Designing a nanobody against a Bacteroidales AraC/XylS-type domain

The target is an HTH araC/xylS-type domain-containing protein from Bacteroidales, possibly one domain of it: MSTKQLYRKIKQYLGITPVEFIRQIRLRKAAQLLEQKKFTVSEVMYMVGFSSPGYFSKCFATQFGCTPRSFLERPEC

The starting binder is a nanobody of 120 residues: QVQLVESGGGLVQAGGSLRLSCAASGSISKFVSLGWYRQAPGKQREVVATSYPNAYPRYADSVKGRFTISRDNDKNTVDLQMNNLKPEDTADYYCRARERIGIFTFEAYWGQGTQVTVSS

Modelled complex:
């Protein structure tokens, strides 16, 4: 099975693109790292493969309903 | 307008279990988070547990290992299973839902609350 065929099947089964799926996994890992309280937001961003703070914050807030900083600092997020 | 109604509160002995349920008037799939908060007499409201559609739940340290949050998209409910209850868990318990209305803007909806009393 080609990489293209695999990506097509993921979209067909999950209803999202492979890029969106991978992004969701990276953001889930980011939340886990923030919960450890051992890393800064910037460190976590780079650890999970983001390089733009604005984009990282937007994507994280879409998935969790708060910014990475708020998630780290406030348990009510 | 979203309506949230809690149920399942009551009196329970320490060490016992109780299950709270929060019923939404519409689909819960639109919410970025659904959670439970509590407020004991004379204290500030605090978060207990938060459920996310695409991530693991988040719990207050005081309830980890004892409480489990779960959602049911078919019934449009979010439940809180509370095990090994302690007198310190005595509080009014509130359901909160958050809906995304902008990139970094969210609207919060609260239920009316359900009372939990844990006797020693």

The site combines helical parts of the target, at Arg28, Ala31, Gln32 and Glu35, from Ser57 to Phe64, and at Phe71, with loops running from Gly65 to Thr67 and from Arg74 to Cys77. Numbering is sequential along each chain and follows no antibody scheme. All structures and changes in binding described here come from computation, not experiment. Each candidate is built from and compared with the baseline, the best design so far.

The first candidate combines N54R and Y56L in CDR2 with F106L in CDR3. The binder's Asn54 touches the target's Gln63 and makes a backbone hydrogen bond to it, Tyr56 rests against target Arg28 and Gln32, and Phe106 covers target Ala61 and Gly65. The candidate is predicted to bind far worse, and its position on the target is uncertain. Losing aromatic surface or adding positive charge near target Arg28 could be responsible, but the effects cannot be separated.

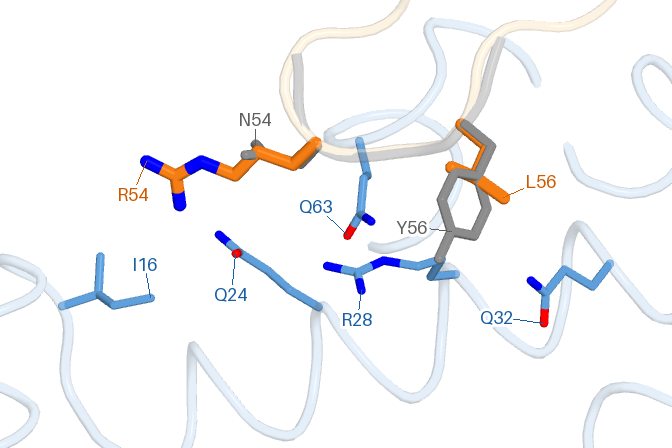
N54R and Y56L laid onto the baseline pose near target Gln24, Arg28, Gln32 and Gln63, with old side chains gray, new ones orange and target residues blue. Only one of the repeated predictions is pictured each time, with dashes for its possible hydrogen bonds; the discussion ignores those that don't recur across predictions.

Next come R58N in CDR2 and R98M and I103V in CDR3. The binder's Arg58 forms a salt bridge with target Glu35, lies against Phe71 and Pro75, and hydrogen bonds to the backbone of Phe71 and Arg74, with the target's like-charged Lys37 nearby. Binder Arg98 hydrogen bonds to the backbone of target Gly65, and binder Ile103 touches target Lys58. The predicted effect is strongly negative, and no reliable complex emerges. Removing the arginines, both hydrogen bond donors, is a plausible cause.

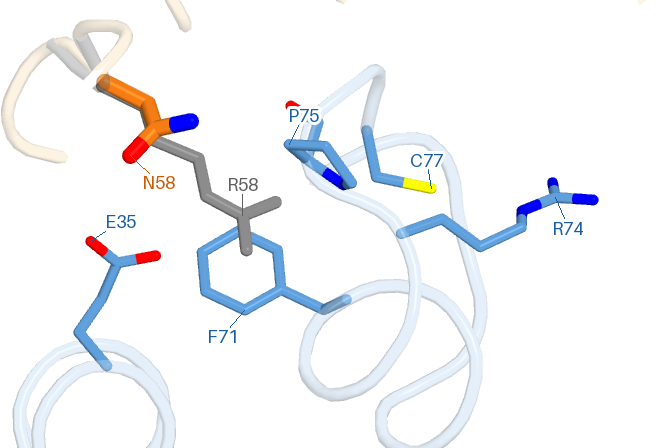
R58N laid onto the baseline pose beside target Glu35, Phe71, Arg74 and Pro75.

R58F changes only the arginine that links target Glu35 to the backbone of Phe71 and Arg74. It is predicted to weaken binding greatly, leaving no trustworthy pose. A phenyl ring offers bulk but neither charge nor hydrogen bond donors, so this site probably needs the polar chemistry of arginine.

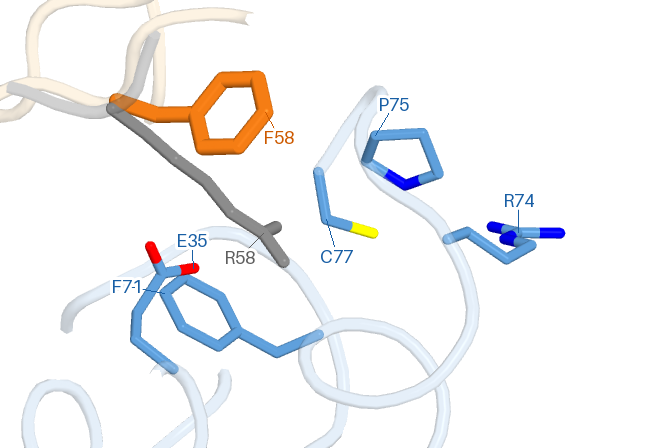
R58F overlaid on the baseline pose near target Glu35, Phe71 and Pro75.

Another candidate carries A55M, R58G and R100K. Besides removing the salt bridge to target Glu35, it alters CDR2's Ala55, which touches target Phe64, and CDR3's Arg100, which lies against target Thr62 and hydrogen bonds to it. It is predicted to bind much worse, with no dependable placement. Losing Arg58 may be explanation enough, so we learn little about the other mutations.

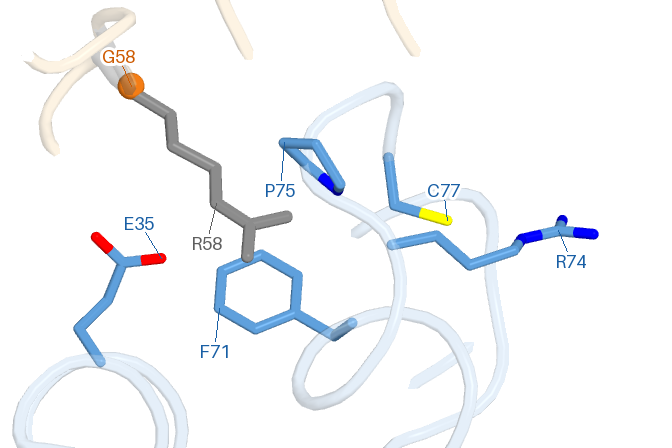
R58G placed on the baseline pose, with target Glu35, Phe71 and Arg74.

F106Y adds a hydroxyl to the CDR3 ring that covers target Ala61 and Gly65. The predicted effect is negative, and the pose becomes uncertain. Alanine and glycine present a shallow surface that a ring can approach closely, and there may be no room or partner for an added polar group.

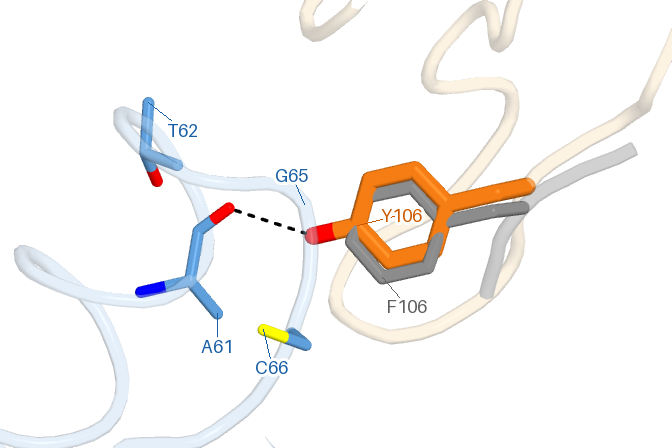
F106Y beside target Ala61, Thr62, Gly65 and Cys66.

N54P replaces the CDR2 asparagine whose backbone hydrogen bonds to target Gln63. Binding is predicted to weaken sharply, and the new contacts cannot be read with confidence. Proline has no backbone NH and restricts the angles of the chain, so it may distort this loop.

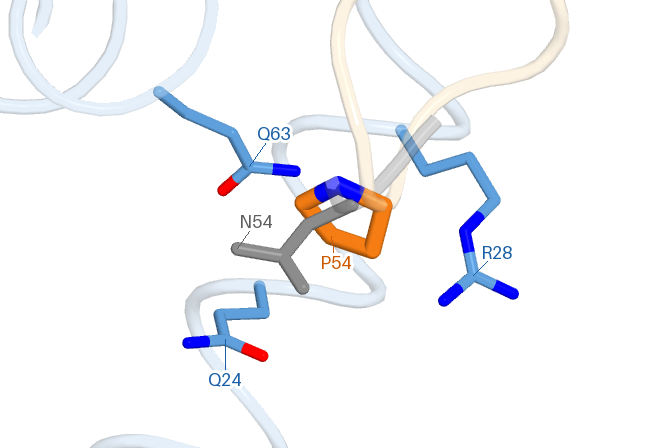
N54P laid onto the baseline pose near target Gln24, Arg28 and Gln63.

F104G removes the CDR3 ring that lies across target Ser57, Lys58, Ala61 and Thr67. Predicted binding is about the same, and the baseline is retained. The glycine makes no lasting contact, and binder Arg100 also stops packing against target Thr62. The contacts do not explain why this costs so little; evidently a residue can touch a broad patch without being essential in the prediction.

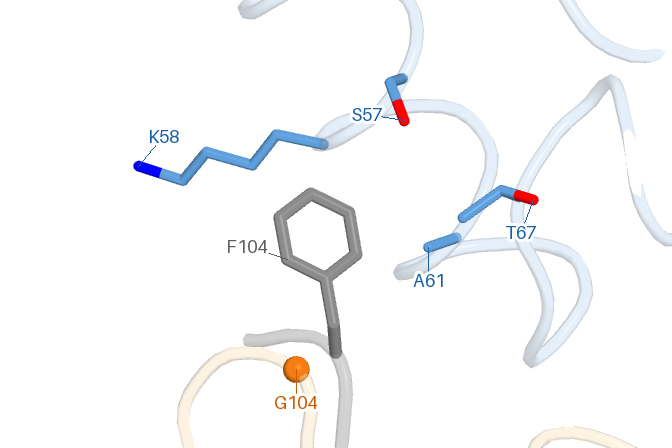
F104G with target Ser57, Lys58, Ala61 and Thr67.

In CDR2, Tyr52 sits against target Phe64 and Cys77 and hydrogen bonds to the Cys77 backbone. Y52D exchanges it for a short, acidic residue. This candidate is predicted to bind far worse and has no well-defined pose. Aspartate probably cannot span the same distance, and it brings a charge to a largely nonpolar patch.

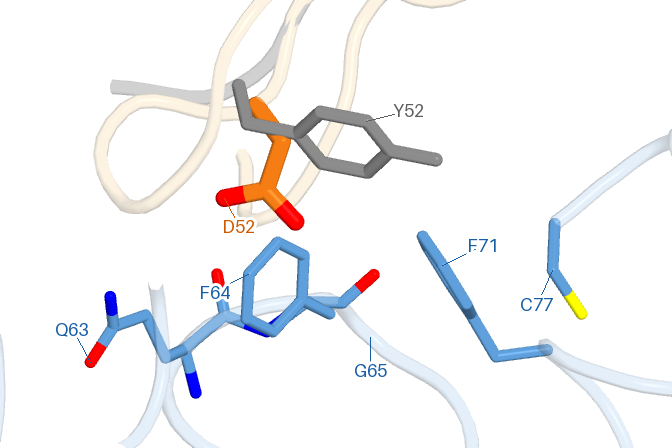
Y52D overlaid on the baseline pose near target Phe64, Phe71 and Cys77.

Y52F keeps the ring that meets target Phe64 and Cys77 and removes only the hydroxyl. The predicted effect is strongly negative, again without a reliable pose. The ring alone appears insufficient, most likely because the hydroxyl supplies the hydrogen bond to the target's Cys77 backbone.

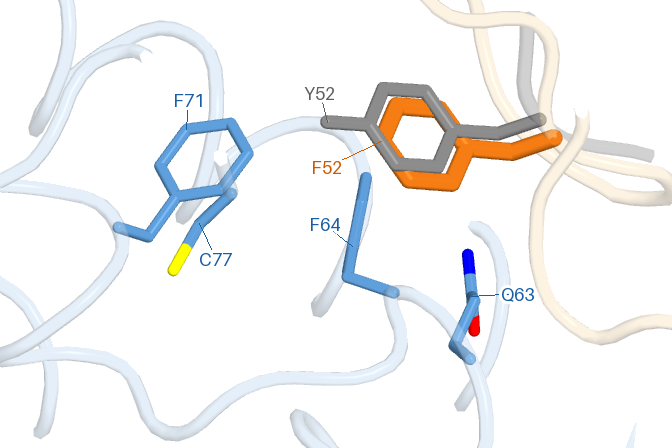
Y52F beside target Phe64, Phe71 and Cys77.

A55G deletes the CDR2 methyl group that touches target Phe64. The mutation is predicted to strengthen binding and enters the baseline. Gly55 only grazes target Arg28 and Phe64, but the neighboring binder residue, Asn54, gains a backbone hydrogen bond to Arg28. Glycine allows backbone angles that alanine disfavors, which may let the loop settle more comfortably against the helix.

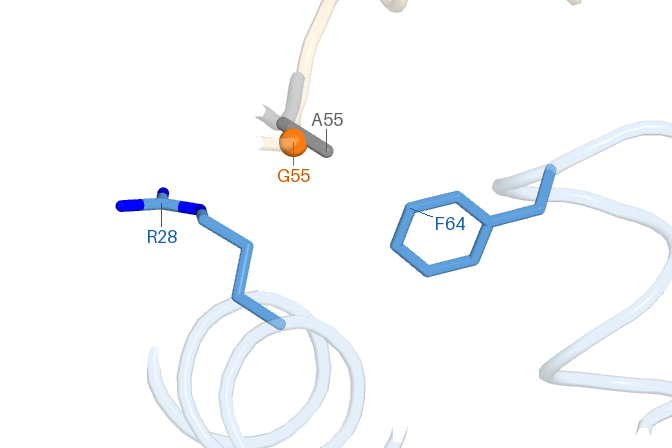
A55G with target Arg28 and Phe64.

R100Q replaces the CDR3 arginine that touches and hydrogen bonds to target Thr62. The candidate is predicted to bind better, so the baseline now holds A55G and R100Q. Glutamine keeps both interactions with Thr62, and binder Ile103 makes steadier contact with target Lys58. A neutral amide can serve a threonine as a hydrogen bond partner, and shedding positive charge may help near that lysine.

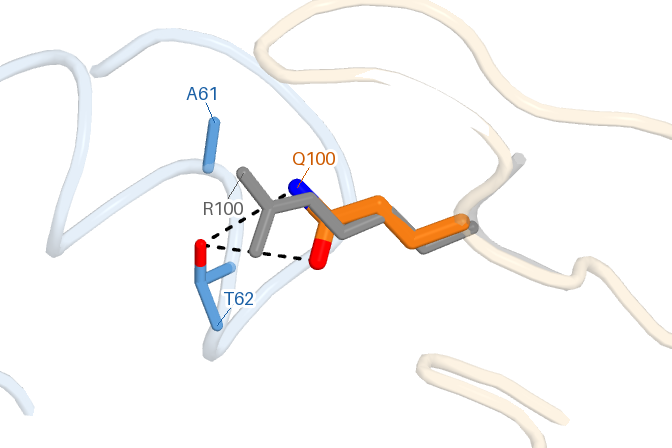
R100Q next to target Ala61 and Thr62.

Y52L, I103T and F104L are tried together. They alter the binder's tyrosine at target Phe64 and Cys77, its isoleucine at target Lys58, and its phenylalanine over target Ser57, Lys58, Ala61 and Thr67. Binding is predicted to be much worse, with no credible arrangement of the complex. Given the earlier single mutations, the missing tyrosine is the main suspect, though this candidate does not isolate it.

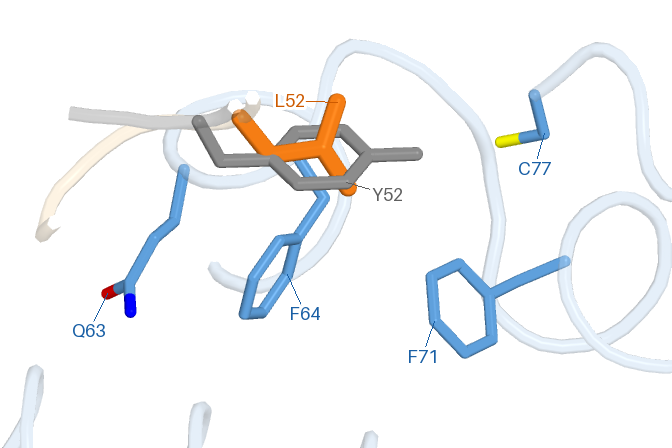
Y52L near target Phe64, Phe71 and Cys77.

R58T puts a small polar residue in place of the arginine that reaches target Glu35, Phe71, Arg74 and Pro75. The predicted effect is large and negative, and the binder's placement is in doubt. Threonine can hydrogen bond, but it is uncharged and probably too short to reach these partners.

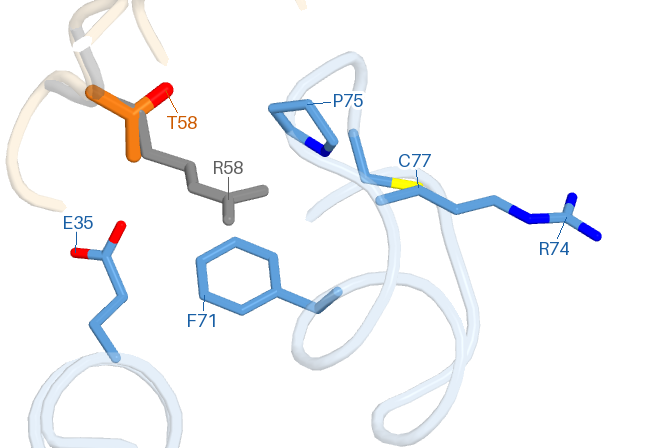
R58T laid onto the baseline pose near target Glu35, Phe71 and Arg74.

R58E reverses the charge of the same residue, the salt bridge partner of target Glu35. It is predicted to weaken binding severely, and no convincing pose results. A carboxylate would be expected to repel Glu35 and cannot donate hydrogen bonds to backbone carbonyls.

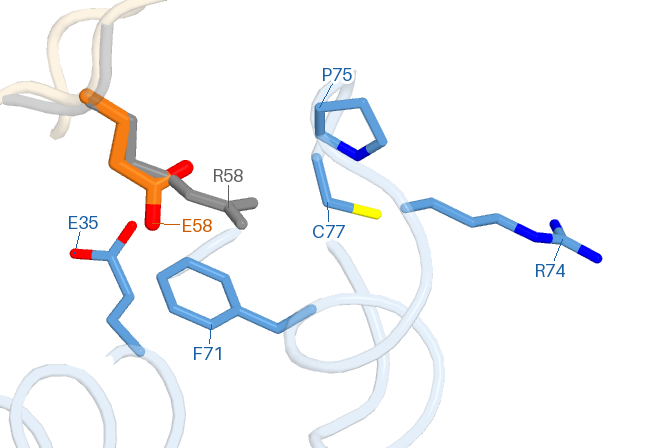
R58E placed on the baseline pose beside target Glu35, Phe71 and Arg74.

The following candidate joins Y52W, F104S and F106L. The original aromatic rings meet target Phe64 and Cys77, the patch around Lys58, and Ala61 and Gly65, respectively. It is predicted to bind far worse, and its contacts are unresolved. Tryptophan is larger than tyrosine and holds its donor elsewhere, but the change at binder position 106 could matter as much.

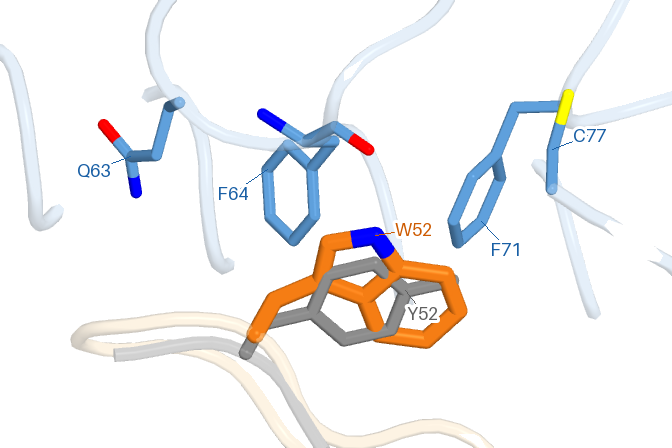
Y52W overlaid on the baseline pose near target Phe64, Phe71 and Cys77.

Y56F removes the hydroxyl from the CDR2 tyrosine lying against target Arg28 and Gln32. Predicted binding is essentially unchanged, and the baseline keeps tyrosine. Phe56 makes no persistent contact, which suggests that this position contributes little at this stage. Compare Y52F: the same chemical change has very different predicted consequences in different surroundings.

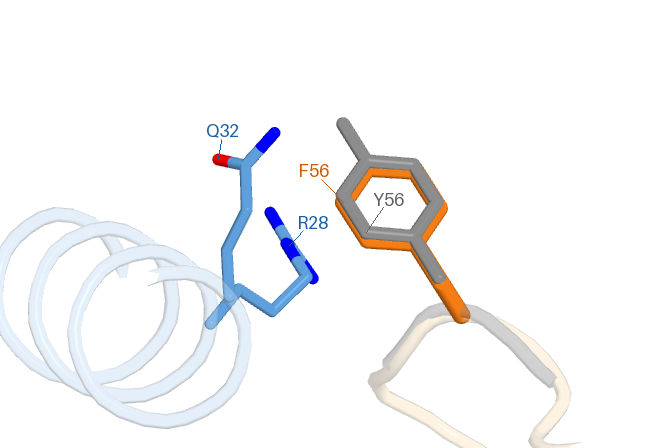
Y56F with target Arg28 and Gln32.

F106L now appears alone, replacing the ring over target Ala61 and Gly65. The predicted effect is strongly negative, with no secure pose. Leucine is hydrophobic but branched and smaller, so together with F106Y this points to a need for a flat, wholly nonpolar ring. The mutation could also account for the losses in both earlier combinations that contain it.

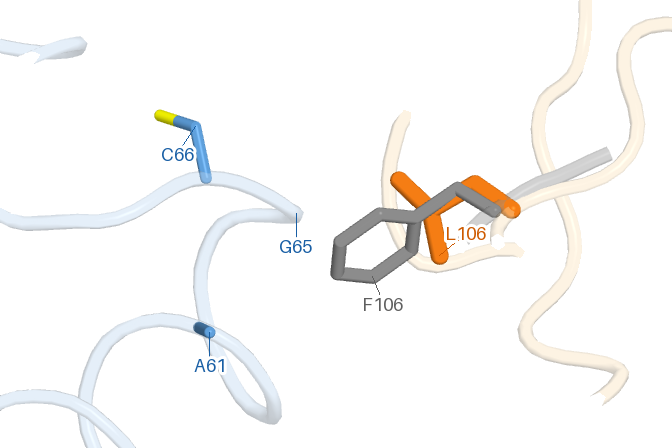
F106L laid onto the baseline pose near target Ala61, Gly65 and Cys66.

Y52W, R58Y and F104H together replace the binder's hydrogen bond partner for target Cys77, its salt bridge partner for target Glu35, and its ring beside target Lys58. The candidate is predicted to bind much worse and cannot be placed reliably. Blame cannot be divided, but tyrosine lacks the charge of Arg58 and tryptophan lacks the hydroxyl of Tyr52.

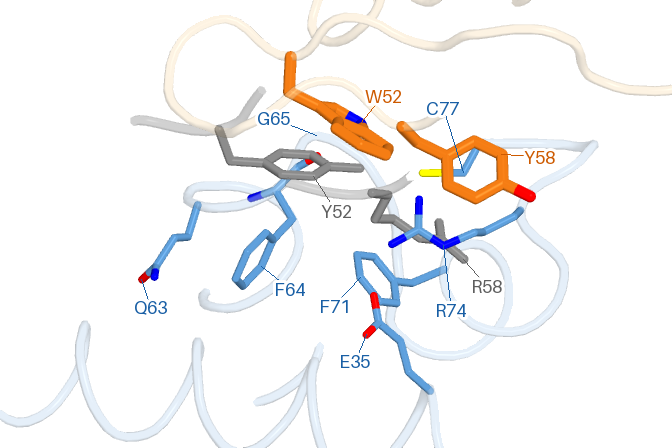
R58Y and Y52W among target Glu35, Phe64, Phe71 and Cys77.

A further candidate combines L34M in CDR1 with P53N and P57L in CDR2. None of the original residues is in steady contact with the target. The set is predicted to strengthen binding and is carried forward. Met34 and Asn53 still make no stable contact, and Leu57 only brushes target Glu35. Their neighbors shift, however. Binder Asn54 now lies against target Arg28 and no longer against Gln24 or Gln63, and it trades its backbone hydrogen bond to Gln63 for one from its side chain. Binder Tyr56 gains contact with target Ala31. Releasing two prolines may let CDR2 adjust to the helix, but no single mutation can be credited.

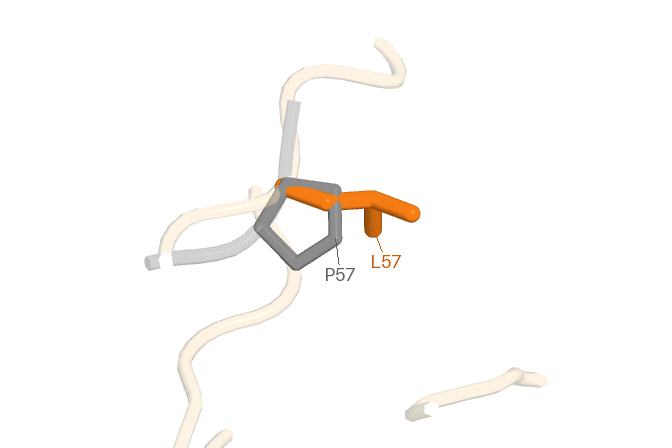
P57L, with no target residue close enough to be drawn.

That candidate is the best overall. It carries L34M, P53N, A55G, P57L and R100Q and is predicted to bind far better than the starting nanobody, with a confidently modelled interface.

Its sequence is: QVQLVESGGGLVQAGGSLRLSCAASGSISKFVSMGWYRQAPGKQREVVATSYNNGYLRYADSVKGRFTISRDNDKNTVDLQMNNLKPEDTADYYCRAREQIGIFTFEAYWGQGTQVTVSS

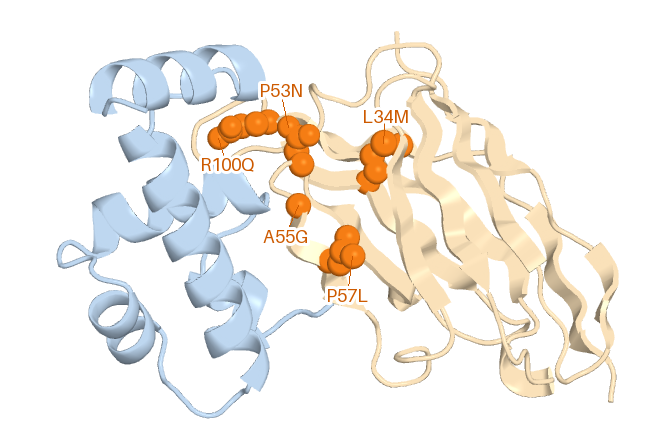
The whole final complex, with the target pale blue, the binder pale orange and side chains that differ from the start as orange spheres.

The predictions favor keeping three binder residues above all. Position 58 needs arginine, whose length, charge and donors pair with target Glu35 and the backbone of Phe71, Arg74 and, in the final model, Cys77. Position 52 needs tyrosine, with its ring against target Phe64 and Phe71 and its hydroxyl available to the Cys77 backbone. Position 106 needs phenylalanine over target Ala61 and Gly65. Every candidate that changes one of these is predicted to bind worse, even with a close chemical relative.

Around this core, the predictions favor a neutral amide at binder position 100 for target Thr62, and an adaptable CDR2 with glycine at 55 and no proline at 54. Replacing the prolines at 53 and 57 is supported only as a set with L34M. Binder Phe104 and the Tyr56 hydroxyl appear dispensable when tested, although Tyr56 hydrogen bonds to target Ala31, Gln32 and Glu35 in the final model and may matter more there. The binder's Val32, Tyr37, Val47 and Arg96 contact the target but are never varied, and Arg98 and Ile103 change only in combinations, so their importance remains open. For this target, the predictions favor leaving the central side chains intact and adjusting the loops around them.